Antibody Fv variants against a NifU C-terminal domain protein

The target was the NIF system FeS cluster assembly NifU C-terminal domain-containing protein from the PVC group.

Target sequence: MKGIIYMEKKIRDMLEELRVHLQADGGDLEVVKIDGKNVDLRLKGACGCCPHATMTIKDGIQRILREKIDKDIVVERVE

Starting Fv, numbered sequentially along each chain: VH: QVQLVQSGAEVKKPGASVKVSCKASGYTPAIVYIHWVRQAPGQGLEWMGYIIPQYSVTKYNEKFKGKATMTSDTSASTAYMELSSLRSDDTAVYYCARSTFITNYFRYWGQGTTVTVSS VL: DIVMTQSPSTLSASVGDRVTITCKASQSIDNFLAWYQQKPGKAPKLLISDASSLQSGVPSRFSGSGSGTEFTLTISSLQPDDFATYFCQQYDVAPFTFGQGTKLEIK

All structures were predicted, and every effect came from comparing modelled interfaces, not from measurement.

VH I52→Q, in CDR-H2, was predicted to be strongly deleterious. The isoleucine had rested against target I64, whereas the glutamine variant could not be placed reliably on the target. A polar amide probably made a poor partner for that aliphatic side chain. The starting Fv remained the incumbent.

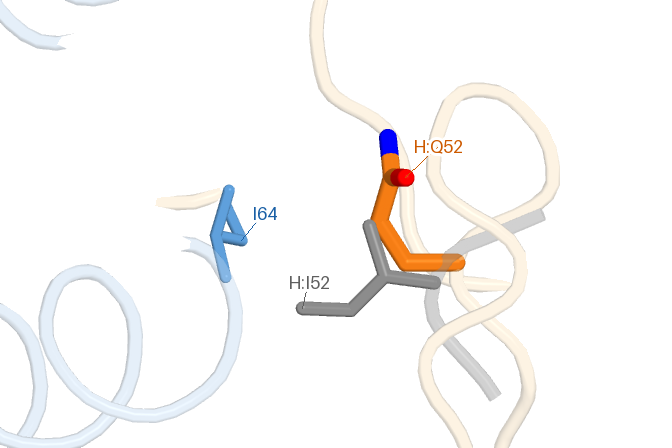
VH I52→Q beside target I64, with the old side chain in gray, the new one in orange and the target in blue. Here and below, any dashes link polar atoms that lie close in one sampled model; the text goes by what most predictions agree on, which may be fewer bonds.

VL F32→D left the modelled interface about as good as before and was not kept. The CDR-L1 phenylalanine had lain against target P51 and H52, while aspartate only grazed H52. The ring apparently contributed little in this background.

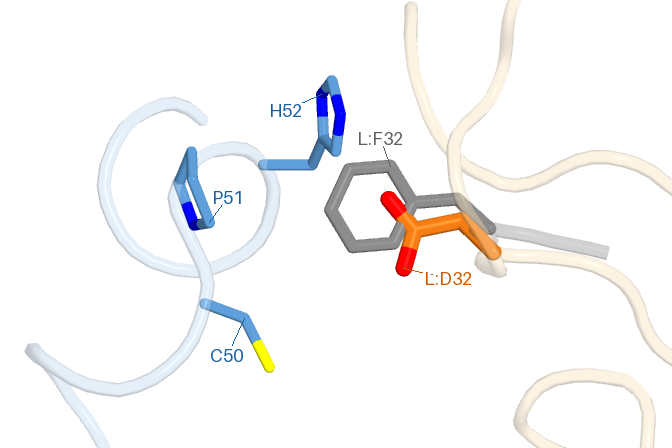
VL F32→D with target C50, P51 and H52.

VL D30→Y was predicted to be neutral. Tyrosine reached target H52 where aspartate had no stable partner, but VH I102 lost its contact with target I57. The added aromatic contact brought no net gain, and the incumbent stood.

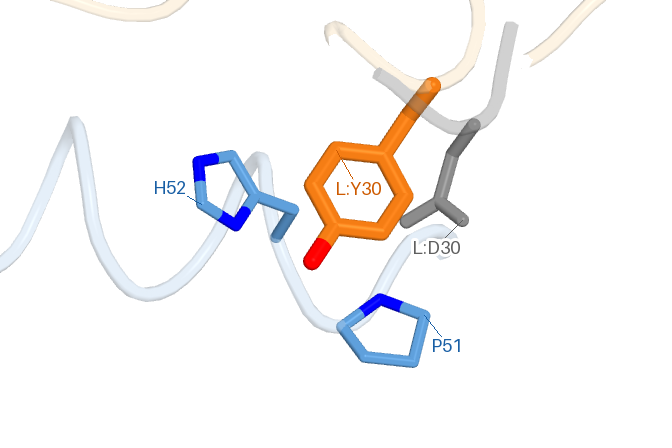
VL D30→Y near target P51 and H52.

With VH F101→M, in CDR-H3, the modelled interface improved greatly. Methionine retained the contacts with target L22, G60 and I61 and exchanged I64 for I57. CDR-H1 also engaged: VH P29 formed a backbone hydrogen bond to target H21 and met A24, and VH A30 settled against target D25, although VH I102 lost target I57. A flexible hydrophobic chain may have fitted this patch better than a rigid ring, letting the neighbouring loop approach. This design became the incumbent.

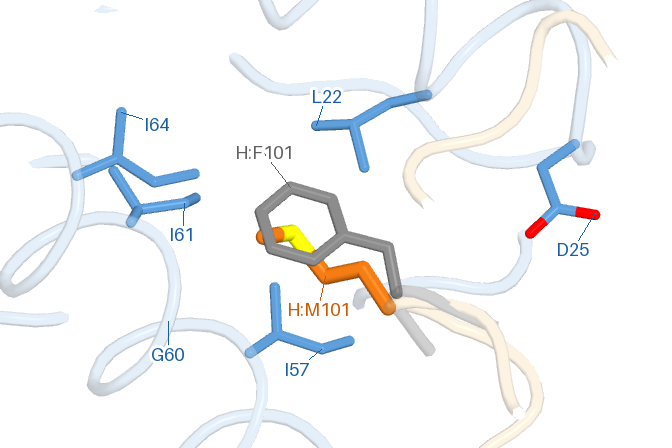
VH F101→M among target L22, D25, I57, G60, I61 and I64.

VH M101→Y was expected to reduce affinity sharply. Tyrosine still touched target L22 and I57 but traded G60 and I61 for D25 and C47. The packing of VH P29 and A30 disappeared, as did the hydrogen bond from VH Y55 to target E17. Both aromatics had now fared far worse than methionine, suggesting that a ring was the wrong shape for this site. Methionine was retained.

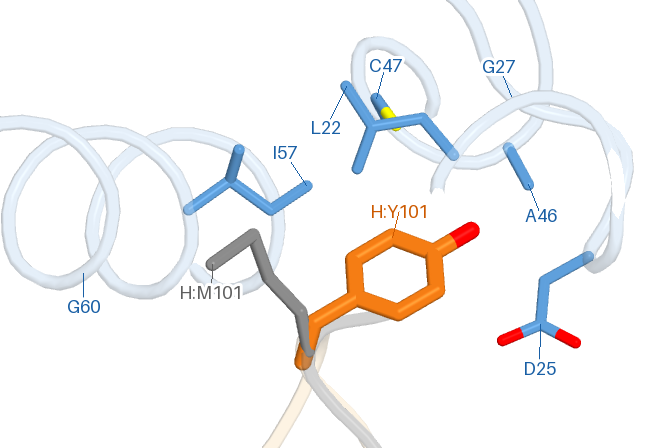
VH M101→Y with target L22, D25, C47, I57 and G60.

Together, VH Q54→E, VH S56→D and VL N31→S were predicted to be neutral. VH E54 preserved the hydrogen bond to target H21 but sat near the acidic E17, and VH D56 lay close to target E67. VL position 31 had no lasting contact either way. Neither the like charges nor the loss of VL D30 packing against target H52 carried an evident net cost. The edits were set aside.

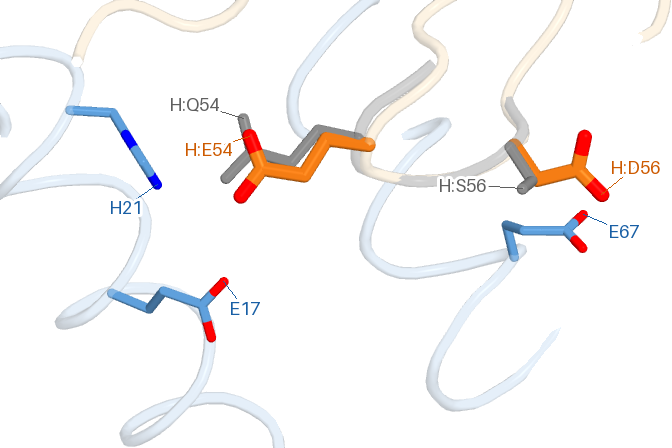
VH Q54→E and S56→D near target E17, H21 and E67.

The modelled interface deteriorated severely with VH I102→V, VH N104→D and VL D30→L. In the incumbent, VH I102 contacted target L22, D25, A46 and C47, VH N104 brushed target T56, and VL D30 leaned on target H52. The variant had no dependable binding geometry, so its contacts could not reveal which edit was responsible. It was dropped.

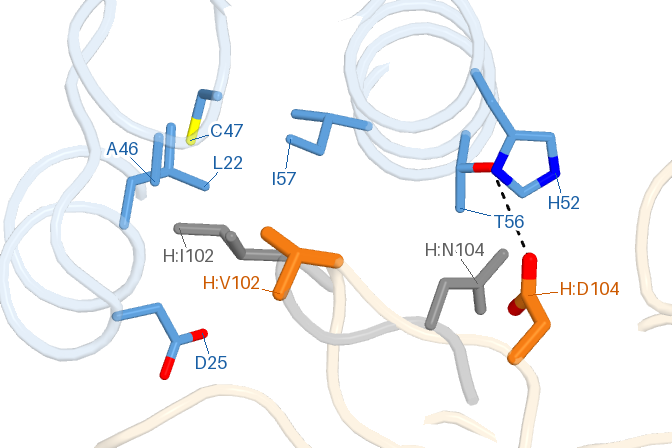
VH I102→V and N104→D with target L22, D25, A46, C47 and T56.

A design combining VH Y33→H, VH S56→N and VL F32→W was predicted to be highly deleterious and was not kept. Tryptophan gained a hydrogen bond to target H52 but gave up A53. VH H33 lost the tyrosine's faint touch on target G60, and VH position 56 stayed marginal to target E67. Elsewhere, VH T100 lost its hydrogen bond to target D25, and VH P29 and A30 lost their packing, which may have outweighed the contacts gained.

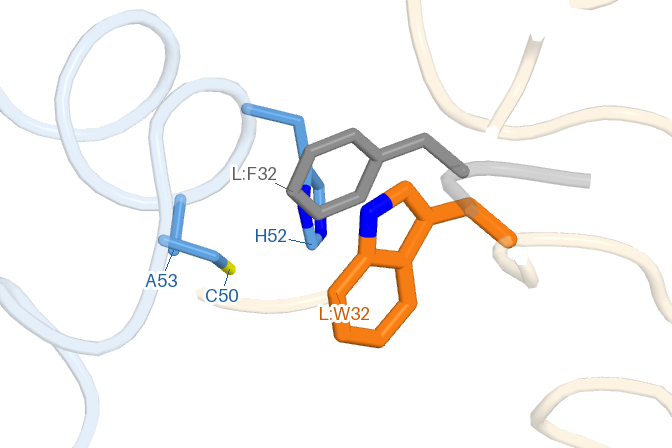
VL F32→W against target C50, H52 and A53.

VH I31→N, Y50→N and T100→A were jointly expected to reduce affinity substantially. VH N31 hydrogen-bonded to the backbone of target H21, and VH N50 to target R63, but alanine lacked the hydroxyl to replace threonine's bond to target D25. The Fv shifted, and VH P29 and A30 lost their hold on target H21, A24 and D25. The new polar contacts apparently did not compensate, and the incumbent stayed.

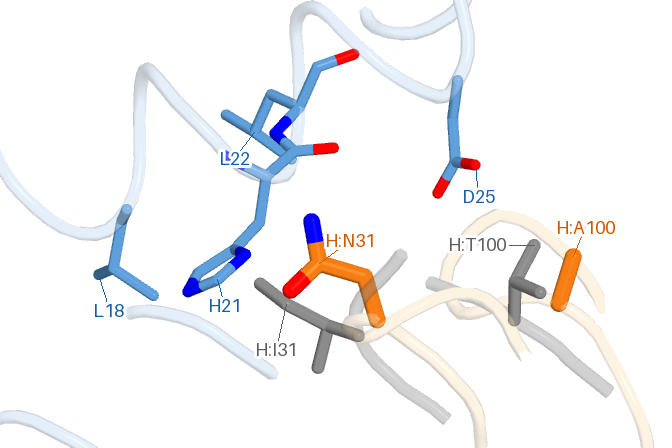
VH I31→N and T100→A with target L18, H21, L22 and D25.

No appreciable change in affinity was predicted for VL S28→D. Serine and aspartate both merely skimmed target H52, consistent with a peripheral position. Serine was retained.

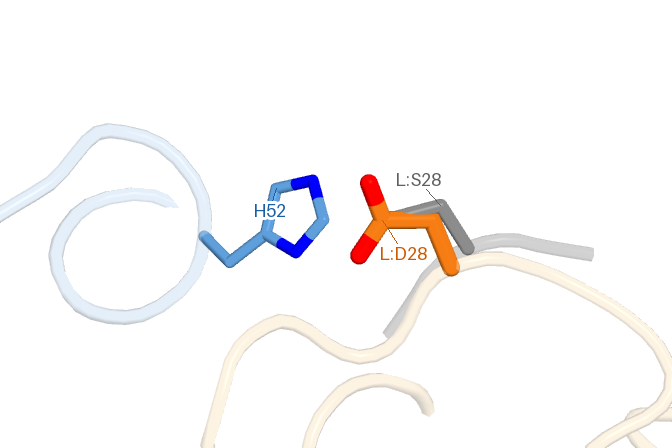
VL S28→D beside target H52.

With VH Q54→K, VH I102→L and VL D30→Y, the modelled interface deteriorated markedly. Lysine exchanged a hydrogen bond to target H21 for a salt bridge with E17, leucine lost target L22, and tyrosine maintained contact with target H52. VH M101 also lost target I57, and the packing of VH P29 and A30 was gone. Poorer seating of the heavy-chain loops was a plausible cause. The design was discarded.

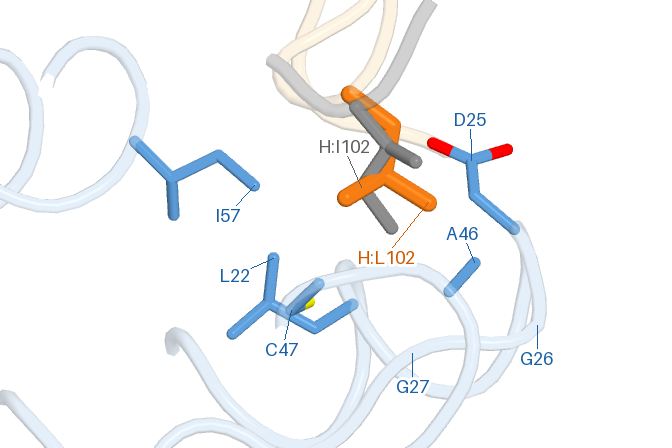
VH I102→L among target L22, D25, A46, C47 and I57.

Pairing VH Q54→K and I102→L with VL D30→R was predicted to be strongly deleterious as well. Arginine scarcely reached target P51. The salt bridge to target E17 formed again, while leucine again missed target L22 and the packing of VH P29 and A30 vanished. The repetition pointed to the shared VH edits without separating them. The incumbent was unchanged.

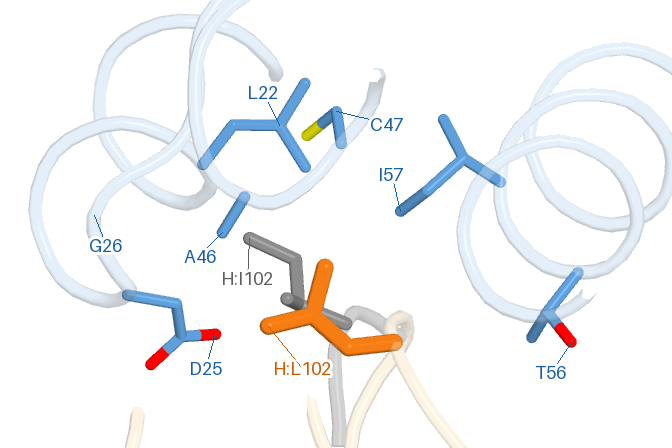
VH I102→L with target L22, D25, A46, C47, T56 and I57.

VH V57→K was expected to reduce affinity greatly and was not adopted. Valine had nestled against target R63, I64 and E67; with lysine, no reliable complex emerged. A long cationic chain was probably hard to accommodate beside target I64 and R63, despite the nearby glutamate.

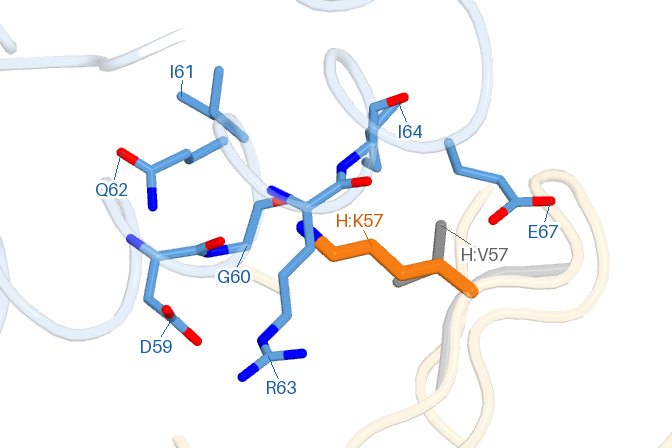
VH V57→K, laid onto the earlier design's pose, near target R63, I64 and E67.

VL A94→Y, in CDR-L3, was predicted to be beneficial. Alanine had made no persistent contact, whereas tyrosine packed against target T56. VH N104 gained a hydrogen bond to that threonine as the VL D92 backbone lost one, and VL D30 stopped packing against target H52. The larger side chain seemed to fill unused space. This design, which retained VH M101, became the incumbent.

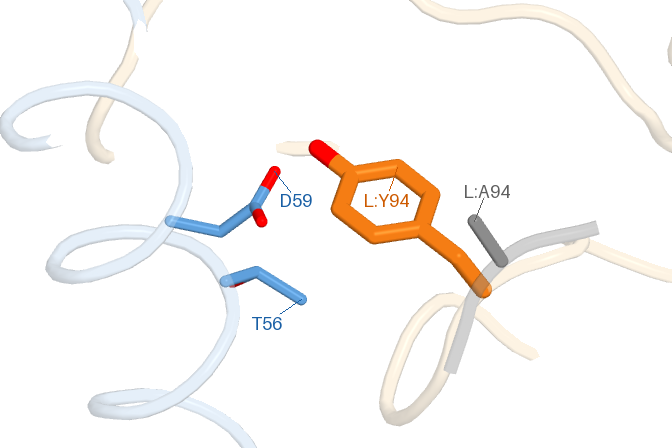
VL A94→Y with target T56 and D59.

Adding VH K59→Q, I102→V and T103→R was expected to enhance affinity, and all three entered the incumbent. Lysine had formed a salt bridge with target D59 but lay close to the positive R63; neutral glutamine hydrogen-bonded to both. Valine kept target L22 and D25, exchanged A46 and C47 for G27, and made a backbone hydrogen bond to D25. Where threonine had hardly touched target D25, arginine formed a salt bridge and bonded to its backbone. VL V93 and F96 also reached target M55 and T56, respectively. Better charge matching may explain the gain, although no edit was isolated. Valine's presence here showed that it was tolerable, despite the earlier combination with VH N104→D and VL D30→L.

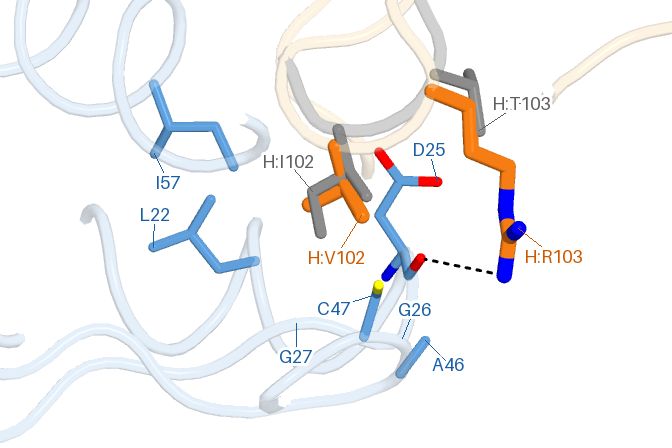
VH I102→V and T103→R with target L22, D25, G27, A46 and C47.

VH I52→Y, VH S56→K and VL D30→H made the modelled interface deteriorate steeply and were rejected. Tyrosine still met target I64, lysine found no steady partner, and histidine touched target C50 and H52 without aspartate's hydrogen bond. Nearby, VH Q54 and Q59 lost their hydrogen bonds to target H21 and D59, and VH Y55 moved from target L18 to M14. The bulkier VH Y52 may have disturbed CDR-H2, but the edits were not tested separately.

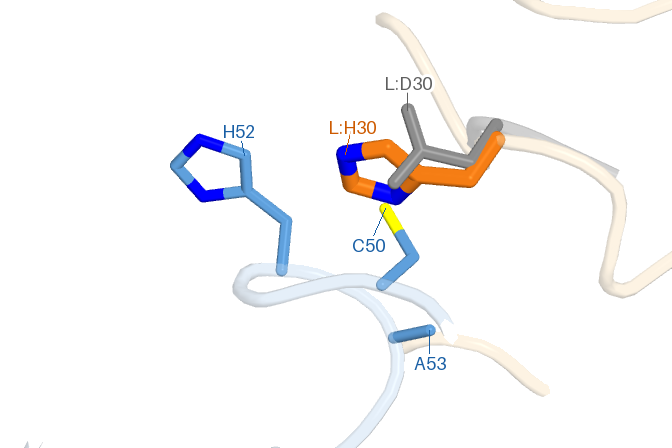
VL D30→H with target C50, H52 and A53.

The best design overall carried VH K59→Q, F101→M, I102→V and T103→R with VL A94→Y. Its interface was confidently predicted and greatly improved over the start.

Final Fv: VH: QVQLVQSGAEVKKPGASVKVSCKASGYTPAIVYIHWVRQAPGQGLEWMGYIIPQYSVTQYNEKFKGKATMTSDTSASTAYMELSSLRSDDTAVYYCARSTMVRNYFRYWGQGTTVTVSS VL: DIVMTQSPSTLSASVGDRVTITCKASQSIDNFLAWYQQKPGKAPKLLISDASSLQSGVPSRFSGSGSGTEFTLTISSLQPDDFATYFCQQYDVYPFTFGQGTKLEIK

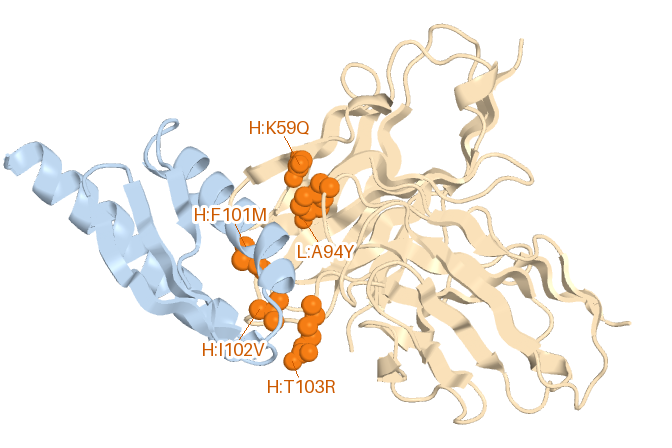
The final complex, with the target in pale blue, the Fv in pale orange and side chains differing from the start as orange spheres.

The predictions favored well-fitted aliphatic side chains against the target's hydrophobic helical surface: methionine at VH 101 against target L22, I57, G60 and I61, and VH I52 and V57 against target I64. Around this core, they favored tyrosine at VL 94 against target T56 and, as a set, VH V102 and R103 at target D25 with neutral VH Q59 bridging target D59 and R63. The better designs also preserved CDR-H1 contacts with target H21, A24 and D25, and the bond from VH Y55 to target E17. Single edits in CDR-L1 offered little. The predictions argued against aromatics at VH 101, glutamine at VH 52, lysine at VH 57, and the pairing of VH K54 with L102, and more generally against gaining a polar contact at the expense of heavy-chain packing.